Researcher: This site on a Bacteroidota lysozyme mixes charged side chains, exposed backbone and small nonpolar patches. A binder has to offset the cost of stripping water from the polar groups while covering the greasy ones.

The target is: MITVNTNCINLIKKFEGLELKPYHGAADRANVFTIGYGTIQYPPTYMGGKAVAMSDPAITEQQATDFLTYEVKQKSQQIDLLLRDDLTPNQFGALISFAYNLGAGSLKQSTLRAKVNANPKDPSIKDEFLKWVYANGQKVQGLVTRRQAEANLYFTP

The starting 63-residue minibinder is: DYRDAIERLASLDAPTALKPLVKLMKEMEEAGEDDSEENAQFYRQALRLASYLQARQDFRDRR

Predicted complex (target, then binder):
């Protein structure tokens, strides 16, 4: 099992942003609320692991980081089963950030995953990250910037 | 105003929200140089929502 590193956490923090108070951020799930760096359900050690509610108290940035770290560990366990076991922490962290943003299902189905598993040093892996930049058929600059940062991390020794 | 727009879109059904959400994000990108930290956070919230909705729509379309 590959260890999640600080580079992964910092990349996700940069692109998810921080909110210390609950907000409504999920259009098709009217009862789903968000806090911190994208937390929708607290870890078991905080408030019994319940879902975030609008009435919940504000959190500190350290709590937001602790929640994110727990969630990233959970995501890492999901995607570890999809990937070869000899990736560097930076390669793995880039893929965690991808799956955190787009879902493990997107990674599972992707040519990105297939190329990583076939040859993790394949330089065309950068291009596979950069395919995932569209919403509603339109290129979105925020996705371009994030995919570029993920590809850069992947290729950082 | 971006806050009000995002809150309104966040109350819609997923298929209905994606197109106007992306339109709002493109307007924010074009306005970009005058971003406050508050507006930057609204863009990140919109981006998270758009990523989520796009992934769910792709999943539904593949039945």
């Amino acid at each position: 099992m590959i260890t999640v590193n600080t580079n992964c956490i910092n990349l996700i923090k940069k692109f998810e942003g921080l909110e210390l108070k609950p907000y409504h951020g999920a259009a098709d799930r009217a009862n789903v609320f968000t806090i911190g760096y994208g937390t929708i359900q607290y870890p078991p050690t905080y408030m019994g692991g319940k879902a975030v509610a609008m009435s919940d108290p504000a959190i500190t940035e350290q709590q937001a980081t602790d929640f994110l770290t727990y969630e990233v560990k959970q995501k890492s366990q999901q995607i570890d089963l999809l990937l070869r076991d000899d990736l560097t922490p930076n390669q793995f962290g880039a893929l965690i950030s991808f799956a955190y943003n787009l879902g493990a299902g997107s990674l599972k189905q992707s040519t990105l995953r297939a190329k990583v598993n076939a040859n993790p040093k394949d330089p065309s892996i950068k291009d596979e990250f950069l395919k995932w930049v569209y919403a509603n058929g339109q290129k979105v600059q925020g996705l371009v910037t994030r995919r570029q940062a993920e590809a850069n991390l992947y290729f950082t020794p | 105003d971006y806050r009000d727009a995002i809150e309104r879109l966040a109350s819609l059904d997923a298929p209905t929200a994606l197109k106007p959400l992306v339109k709002l994000m493109k307007e924010m990108e074009e306005a970009g140089e005058d971003d406050s930290e508050e507006n930057a956070q609204f863009y990140r919230q919109a981006l998270r929502l758009a990523s989520y909705l796009q992934a769910r729509q792709d999943f539904r379309d593949r039945r």

Modeller: All structures and binding effects here are computed, and only experiments could confirm them.

Researcher: In the first round, does Y43A with L47M sacrifice predicted binding strength?

Modeller: Yes, predicted strength is sacrificed. The binder's Tyr43, in helix 3, hydrogen-bonds to the backbone of target Gly142, while its Leu47 rests against target Gly142 and Leu143. Alanine cannot make that side-chain bond, but the variant has no reliable placement, and neither substitution can be blamed alone.

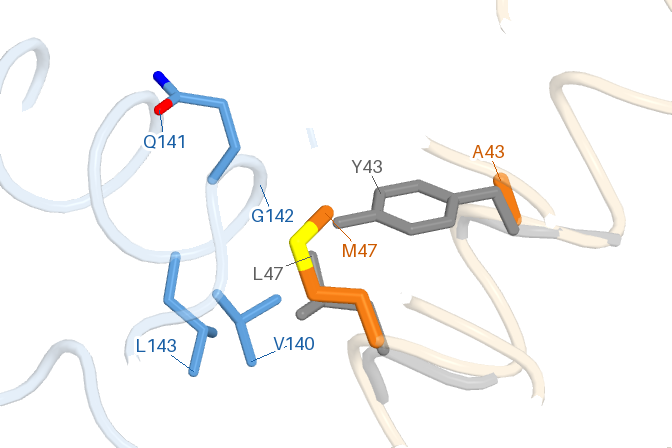
Y43A and L47M beside target Val140 to Leu143, with old side chains gray, new ones orange and target residues blue. Here and below, any dashes link polar atoms that lie close in one sampled model; the text counts only contacts that most of the models share.

Researcher: Could R48M cost the binder some of its grip?

Modeller: Yes, the predicted grip loosens. Arg48, in binder helix 3, forms a salt bridge with target Glu16 and hydrogen-bonds to its backbone. Methionine can do neither, which may explain why the variant's docking is uncertain.

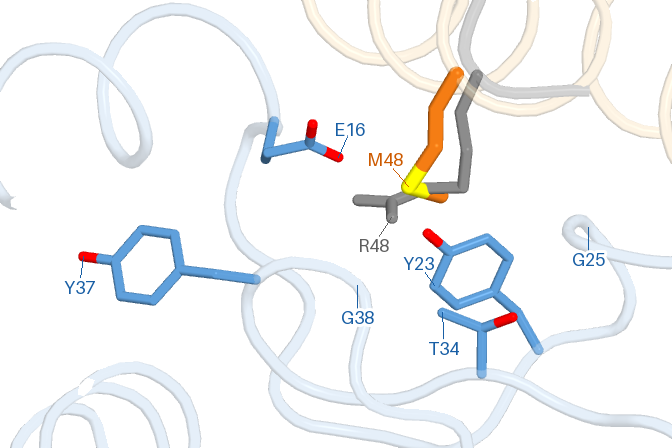
R48M near target Glu16, Tyr23 and Gly38.

Researcher: Describe the change in predicted affinity resulting from L18T.

Modeller: Predicted affinity falls. Leu18, in binder helix 2, lies against target Asn136. Threonine is shorter and less suited to helices, though without a dependable model of the complex the cause stays open.

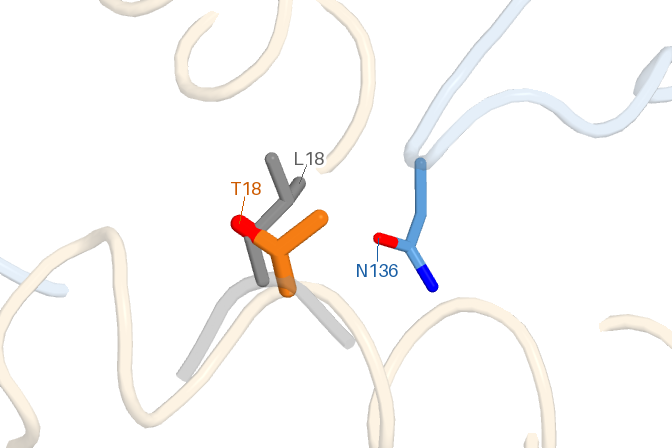
L18T beside target Asn136.

Researcher: Does R48Q weaken or strengthen the association?

Modeller: It weakens the modelled association and leaves the docking unresolved. Glutamine can hydrogen-bond, but like methionine it is neutral and shorter than arginine. Charge or reach therefore seems to matter near target Glu16.

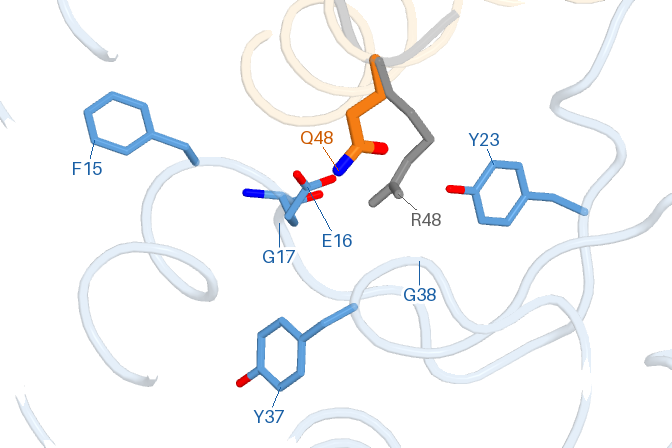
R48Q laid onto the earlier design's pose, near target Glu16 and Tyr23.

Researcher: Is binding preserved, improved or reduced following V22Y?

Modeller: Reduced, in the prediction. Val22, in binder helix 2, nestles against target Ala135, Asn136 and Gln138. Tyrosine may be too bulky there, although no trustworthy placement emerges to show it.

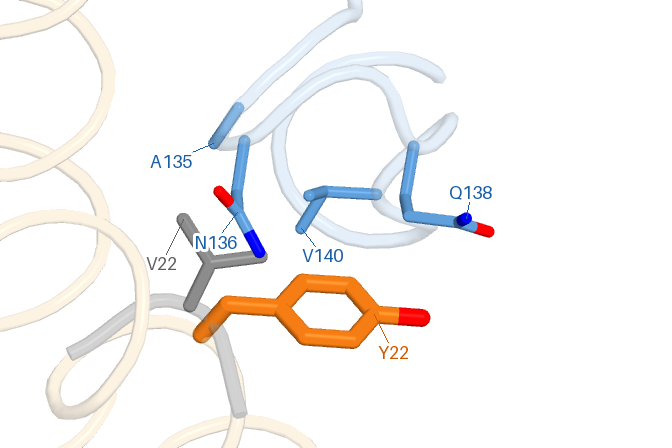
V22Y beside target Ala135, Asn136 and Gln138.

Researcher: If we make Q45E, do we lose affinity?

Modeller: No, predicted affinity rises greatly, and this becomes the current lead. Gln45, in binder helix 3, hydrogen-bonded to target Glu19 and touched target Tyr23. Glu45 instead meets target Gly25 and Ala26 and hydrogen-bonds to the backbone of Ala26 and Ala27. Its carboxylate is probably repelled by Glu19 and well suited to this loop's backbone NH groups.

The binder repositions, and helix 1 brings Arg3 to the backbone of target His24 and Ile6 onto target Ala26. The gain comes even though binder Arg48 loses its salt bridge to target Glu16.

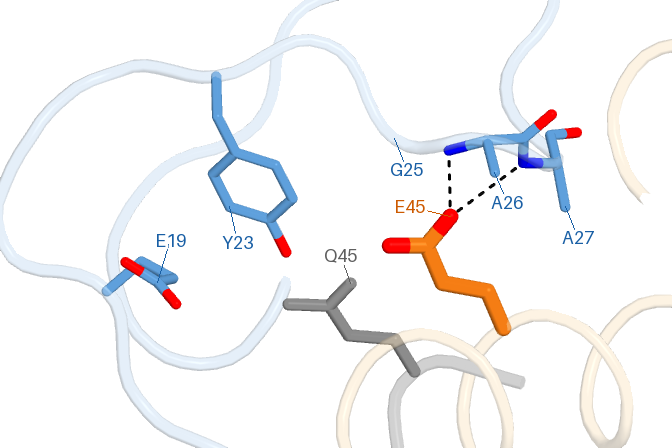
Q45E among target Glu19, Tyr23 and Gly25 to Ala27.

Researcher: Does A10R with L49F sacrifice binding strength?

Modeller: Yes, a great deal of predicted strength. In binder helix 1, Ala10 sat against target Ala27, whereas Arg10 reaches target His24 and Asp28. In helix 3, Phe49 covers target Ala26 and Ala27, which Leu49 hardly reached. But the binder moves, its Arg3 and Ile6 lose their hold on that loop, and its Glu45 nears the like-charged target Glu19. The added bulk may prevent the closer fit.

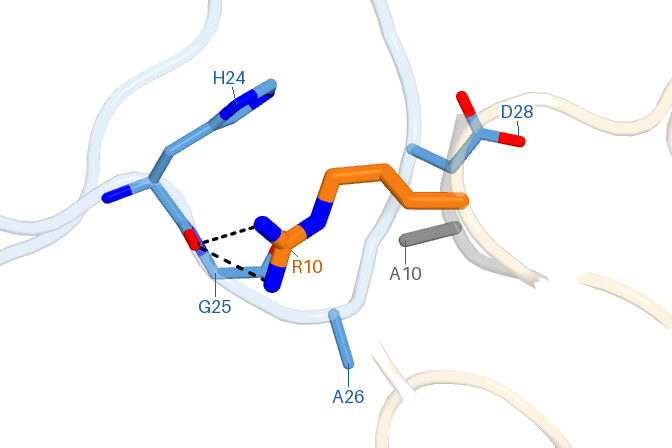
A10R with the old binder laid onto the new pose, near target His24 and Asp28.

Researcher: Could E45L with L47E cost some grip?

Modeller: Yes, the predicted grip loosens sharply, with no credible docking. Leucine at binder position 45 cannot hydrogen-bond to the target loop, and glutamate at 47 would put charge against target Leu143. Either could be responsible.

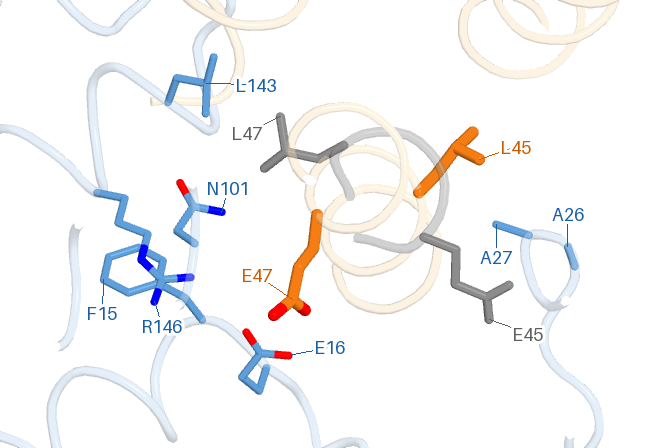
E45L and L47E laid onto the earlier design's pose, near target Ala26, Ala27 and Leu143.

Researcher: Describe the change in predicted affinity from S51I.

Modeller: Predicted affinity rises, and the substitution joins the current lead. Ser51, in binder helix 3, only grazed target Asn101, Leu102 and Leu143. Isoleucine settles against both leucines, probably burying nonpolar surface that serine left uncovered.

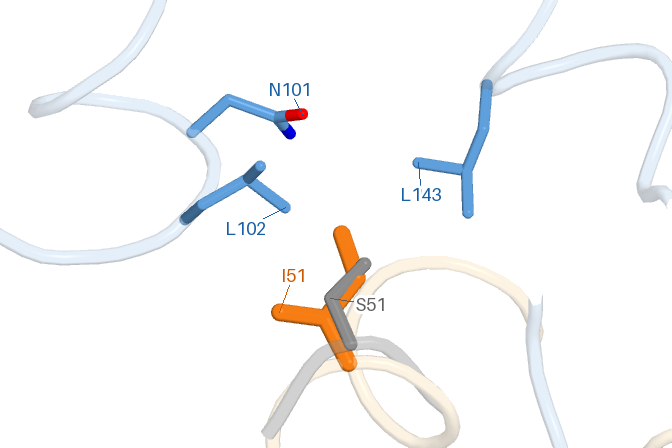
S51I beside target Asn101, Leu102 and Leu143.

Researcher: Does A10R alone weaken or strengthen the association?

Modeller: It weakens the predicted association. Binder Arg10 trades alanine's contact with target Ala27 for a hydrogen bond to the backbone of target His24, while binder Arg3 loses its own bond there and Ile6 leaves Ala27. The new bond seems merely to replace an existing one, at the expense of close packing.

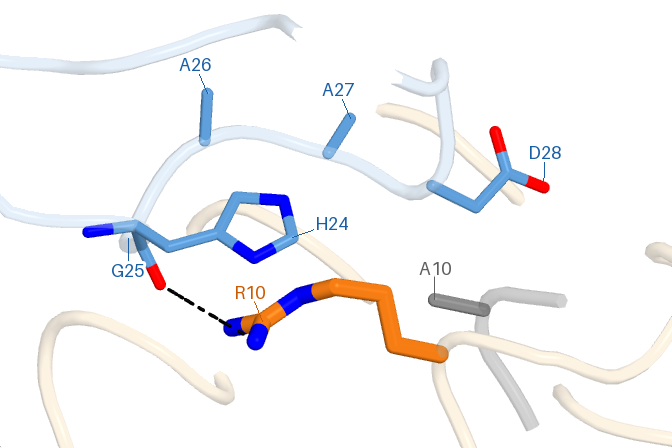
A10R along target His24 to Asp28.

Researcher: Is binding preserved, improved or reduced following M25V with K26L?

Modeller: Improved, as modelled, and both enter the current lead. In binder helix 2, position 25 only brushes target Val140 with either side chain. Lys26 hydrogen-bonded to the backbone of target Lys139, whereas Leu26 lies against target Gln138 and Val140. Binder Glu29 also gains contact with Val140 and a hydrogen bond to the backbone of target Gly142. Better nonpolar packing is plausible, but the credit belongs to the pair.

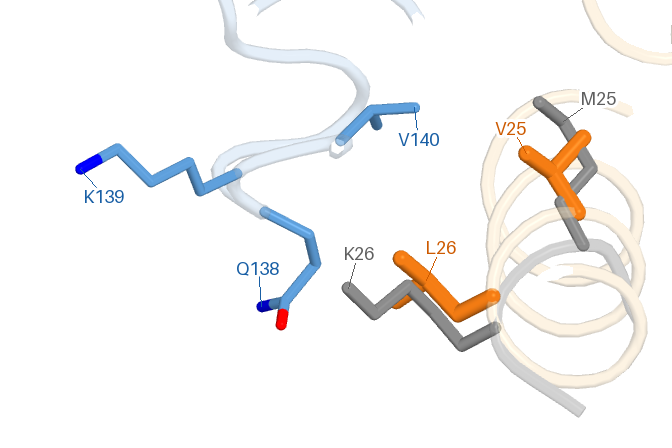
M25V and K26L beside target Gln138 to Val140.

Researcher: If we make Y43S, do we lose affinity?

Modeller: Yes, predicted affinity falls steeply. Binder Tyr43 bonded to the backbone of target Gly142, and serine keeps no stable contact. The binder shifts, its Phe59 and Arg62 leaving target Gly105 and Gln109. Like alanine earlier, serine presumably lacks the reach, despite its hydroxyl.

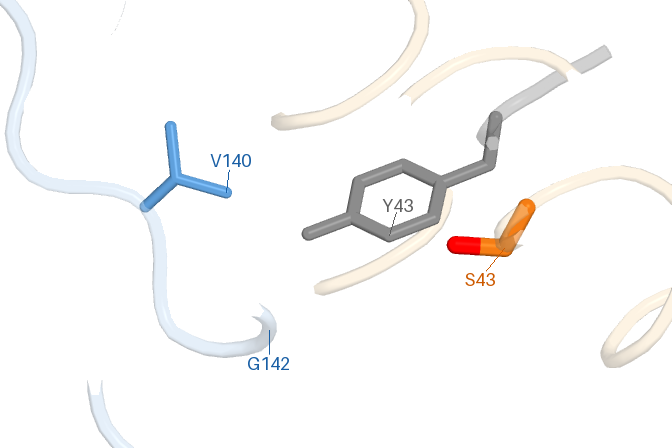
Y43S near target Val140 and Gly142.

Researcher: Does I6Q with F42W sacrifice binding strength?

Modeller: Yes, predicted strength drops heavily, and the complex cannot be placed with confidence. Binder Ile6 and Phe42, from helices 1 and 3, both cover target Ala26, with Ile6 also touching Ala27. Glutamine adds polarity and tryptophan adds bulk, and their effects cannot be separated.

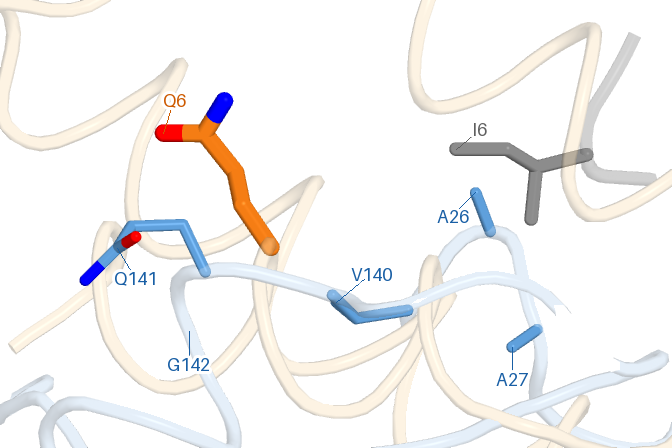
I6Q laid onto the earlier design's pose, with target Ala26 and Ala27 among the residues drawn.

Researcher: Could F42M cost some grip?

Modeller: No, the predicted grip stays about as before, and the current lead keeps phenylalanine. Binder Met42 touches target Ala26 just as Phe42 does, suggesting that this contact needs no aromatic ring.

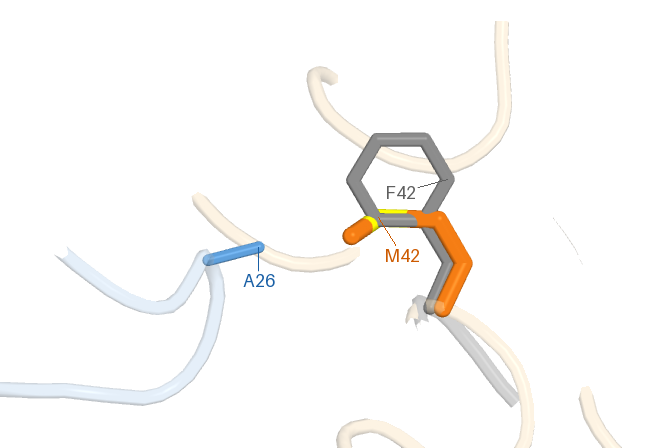
F42M beside target Ala26.

Researcher: Describe the change in predicted affinity from D13Y.

Modeller: Predicted affinity falls. Asp13, in the binder loop after helix 1, forms a salt bridge with target Arg29, which tyrosine only skims. Binder Arg48 regains its bridge to target Glu16, but that apparently does not compensate.

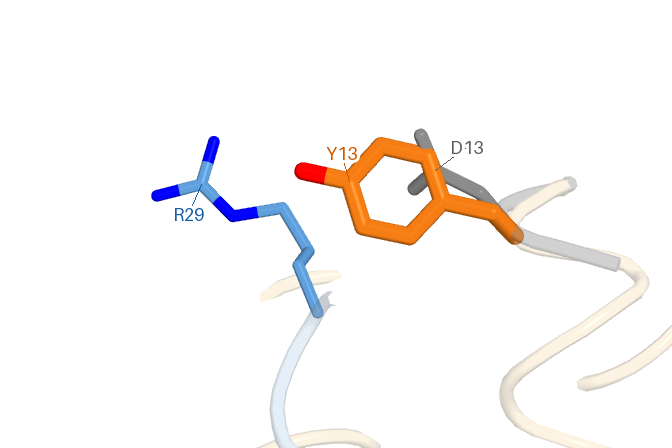
D13Y beside target Arg29.

Researcher: Does E45Q with R62A weaken or strengthen the association?

Modeller: It greatly weakens the predicted association. Binder Gln45 returns to target Glu19 and Tyr23, and the binder moves, pulling its Arg3 and Ile6 off target Ala26. Near the end of helix 3, Ala62 loses arginine's contact with target Gln109. The reversal at 45 mirrors the Q45E round, though R62A may contribute.

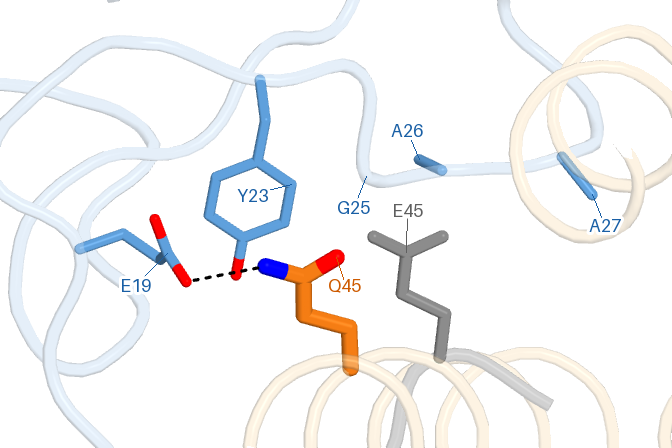
E45Q among target Glu19, Tyr23 and Gly25 to Ala27.

Researcher: Is binding preserved, improved or reduced following E45K?

Modeller: Greatly reduced, by prediction. Binder Lys45 forms a salt bridge with target Glu19 and touches Tyr23, abandoning the backbone of target Ala26. Again the binder repositions, and its Arg3 and Ile6 let go. Lysine and glutamine both engage Glu19, which appears to favor a poorer overall arrangement.

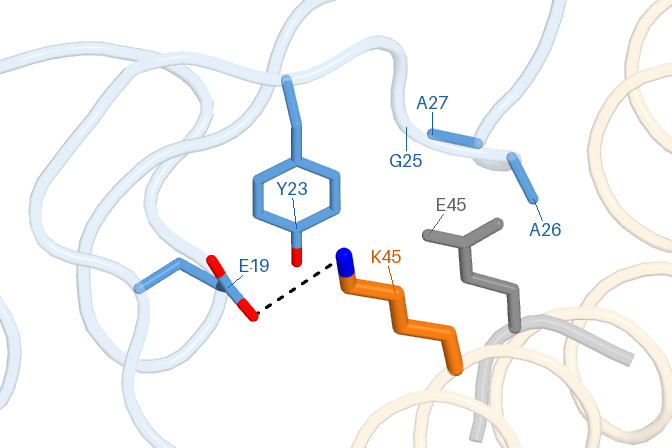
E45K among target Glu19, Tyr23 and Gly25 to Ala27.

Researcher: Which design is best overall?

Modeller: The one carrying M25V, K26L, Q45E and S51I. It is predicted to bind far better than the start, with a confidently modelled interface.

Its sequence is: DYRDAIERLASLDAPTALKPLVKLVLEMEEAGEDDSEENAQFYREALRLAIYLQARQDFRDRR

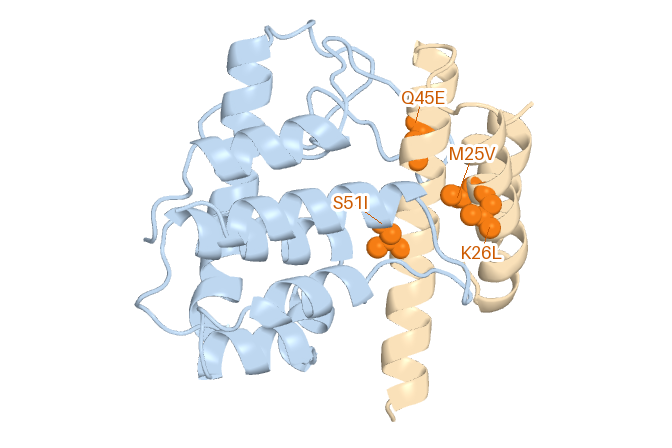
The final complex, with the target pale blue, the binder pale orange and side chains that differ from the start as orange spheres.

Researcher: What does this target want from a binder?

Modeller: The predictions favor a close fit around the target loop from His24 to Ala27. Binder Glu45 and Arg3 hydrogen-bond to its backbone, while Ile6, a small Ala10 and phenylalanine or methionine at 42 cover its alanines.

They also favor nonpolar side chains at binder positions 47 and 51 against target Leu143, and Tyr43 reaching the backbone of target Gly142. On helix 2, they favor Leu18 and a compact Val22 near target Asn136, with Val25 and Leu26 together near target Val140. Charge pairing is best kept at binder Asp13, facing target Arg29, and binder Arg48, which ends up facing target Asp28.

They argue against arginine at binder position 10, tyrosine at 13 or 22, short side chains at 43, neutral ones at 48, and residues at 45 that pair with target Glu19. An attractive new contact can cost more than it brings if it displaces the rest of the interface.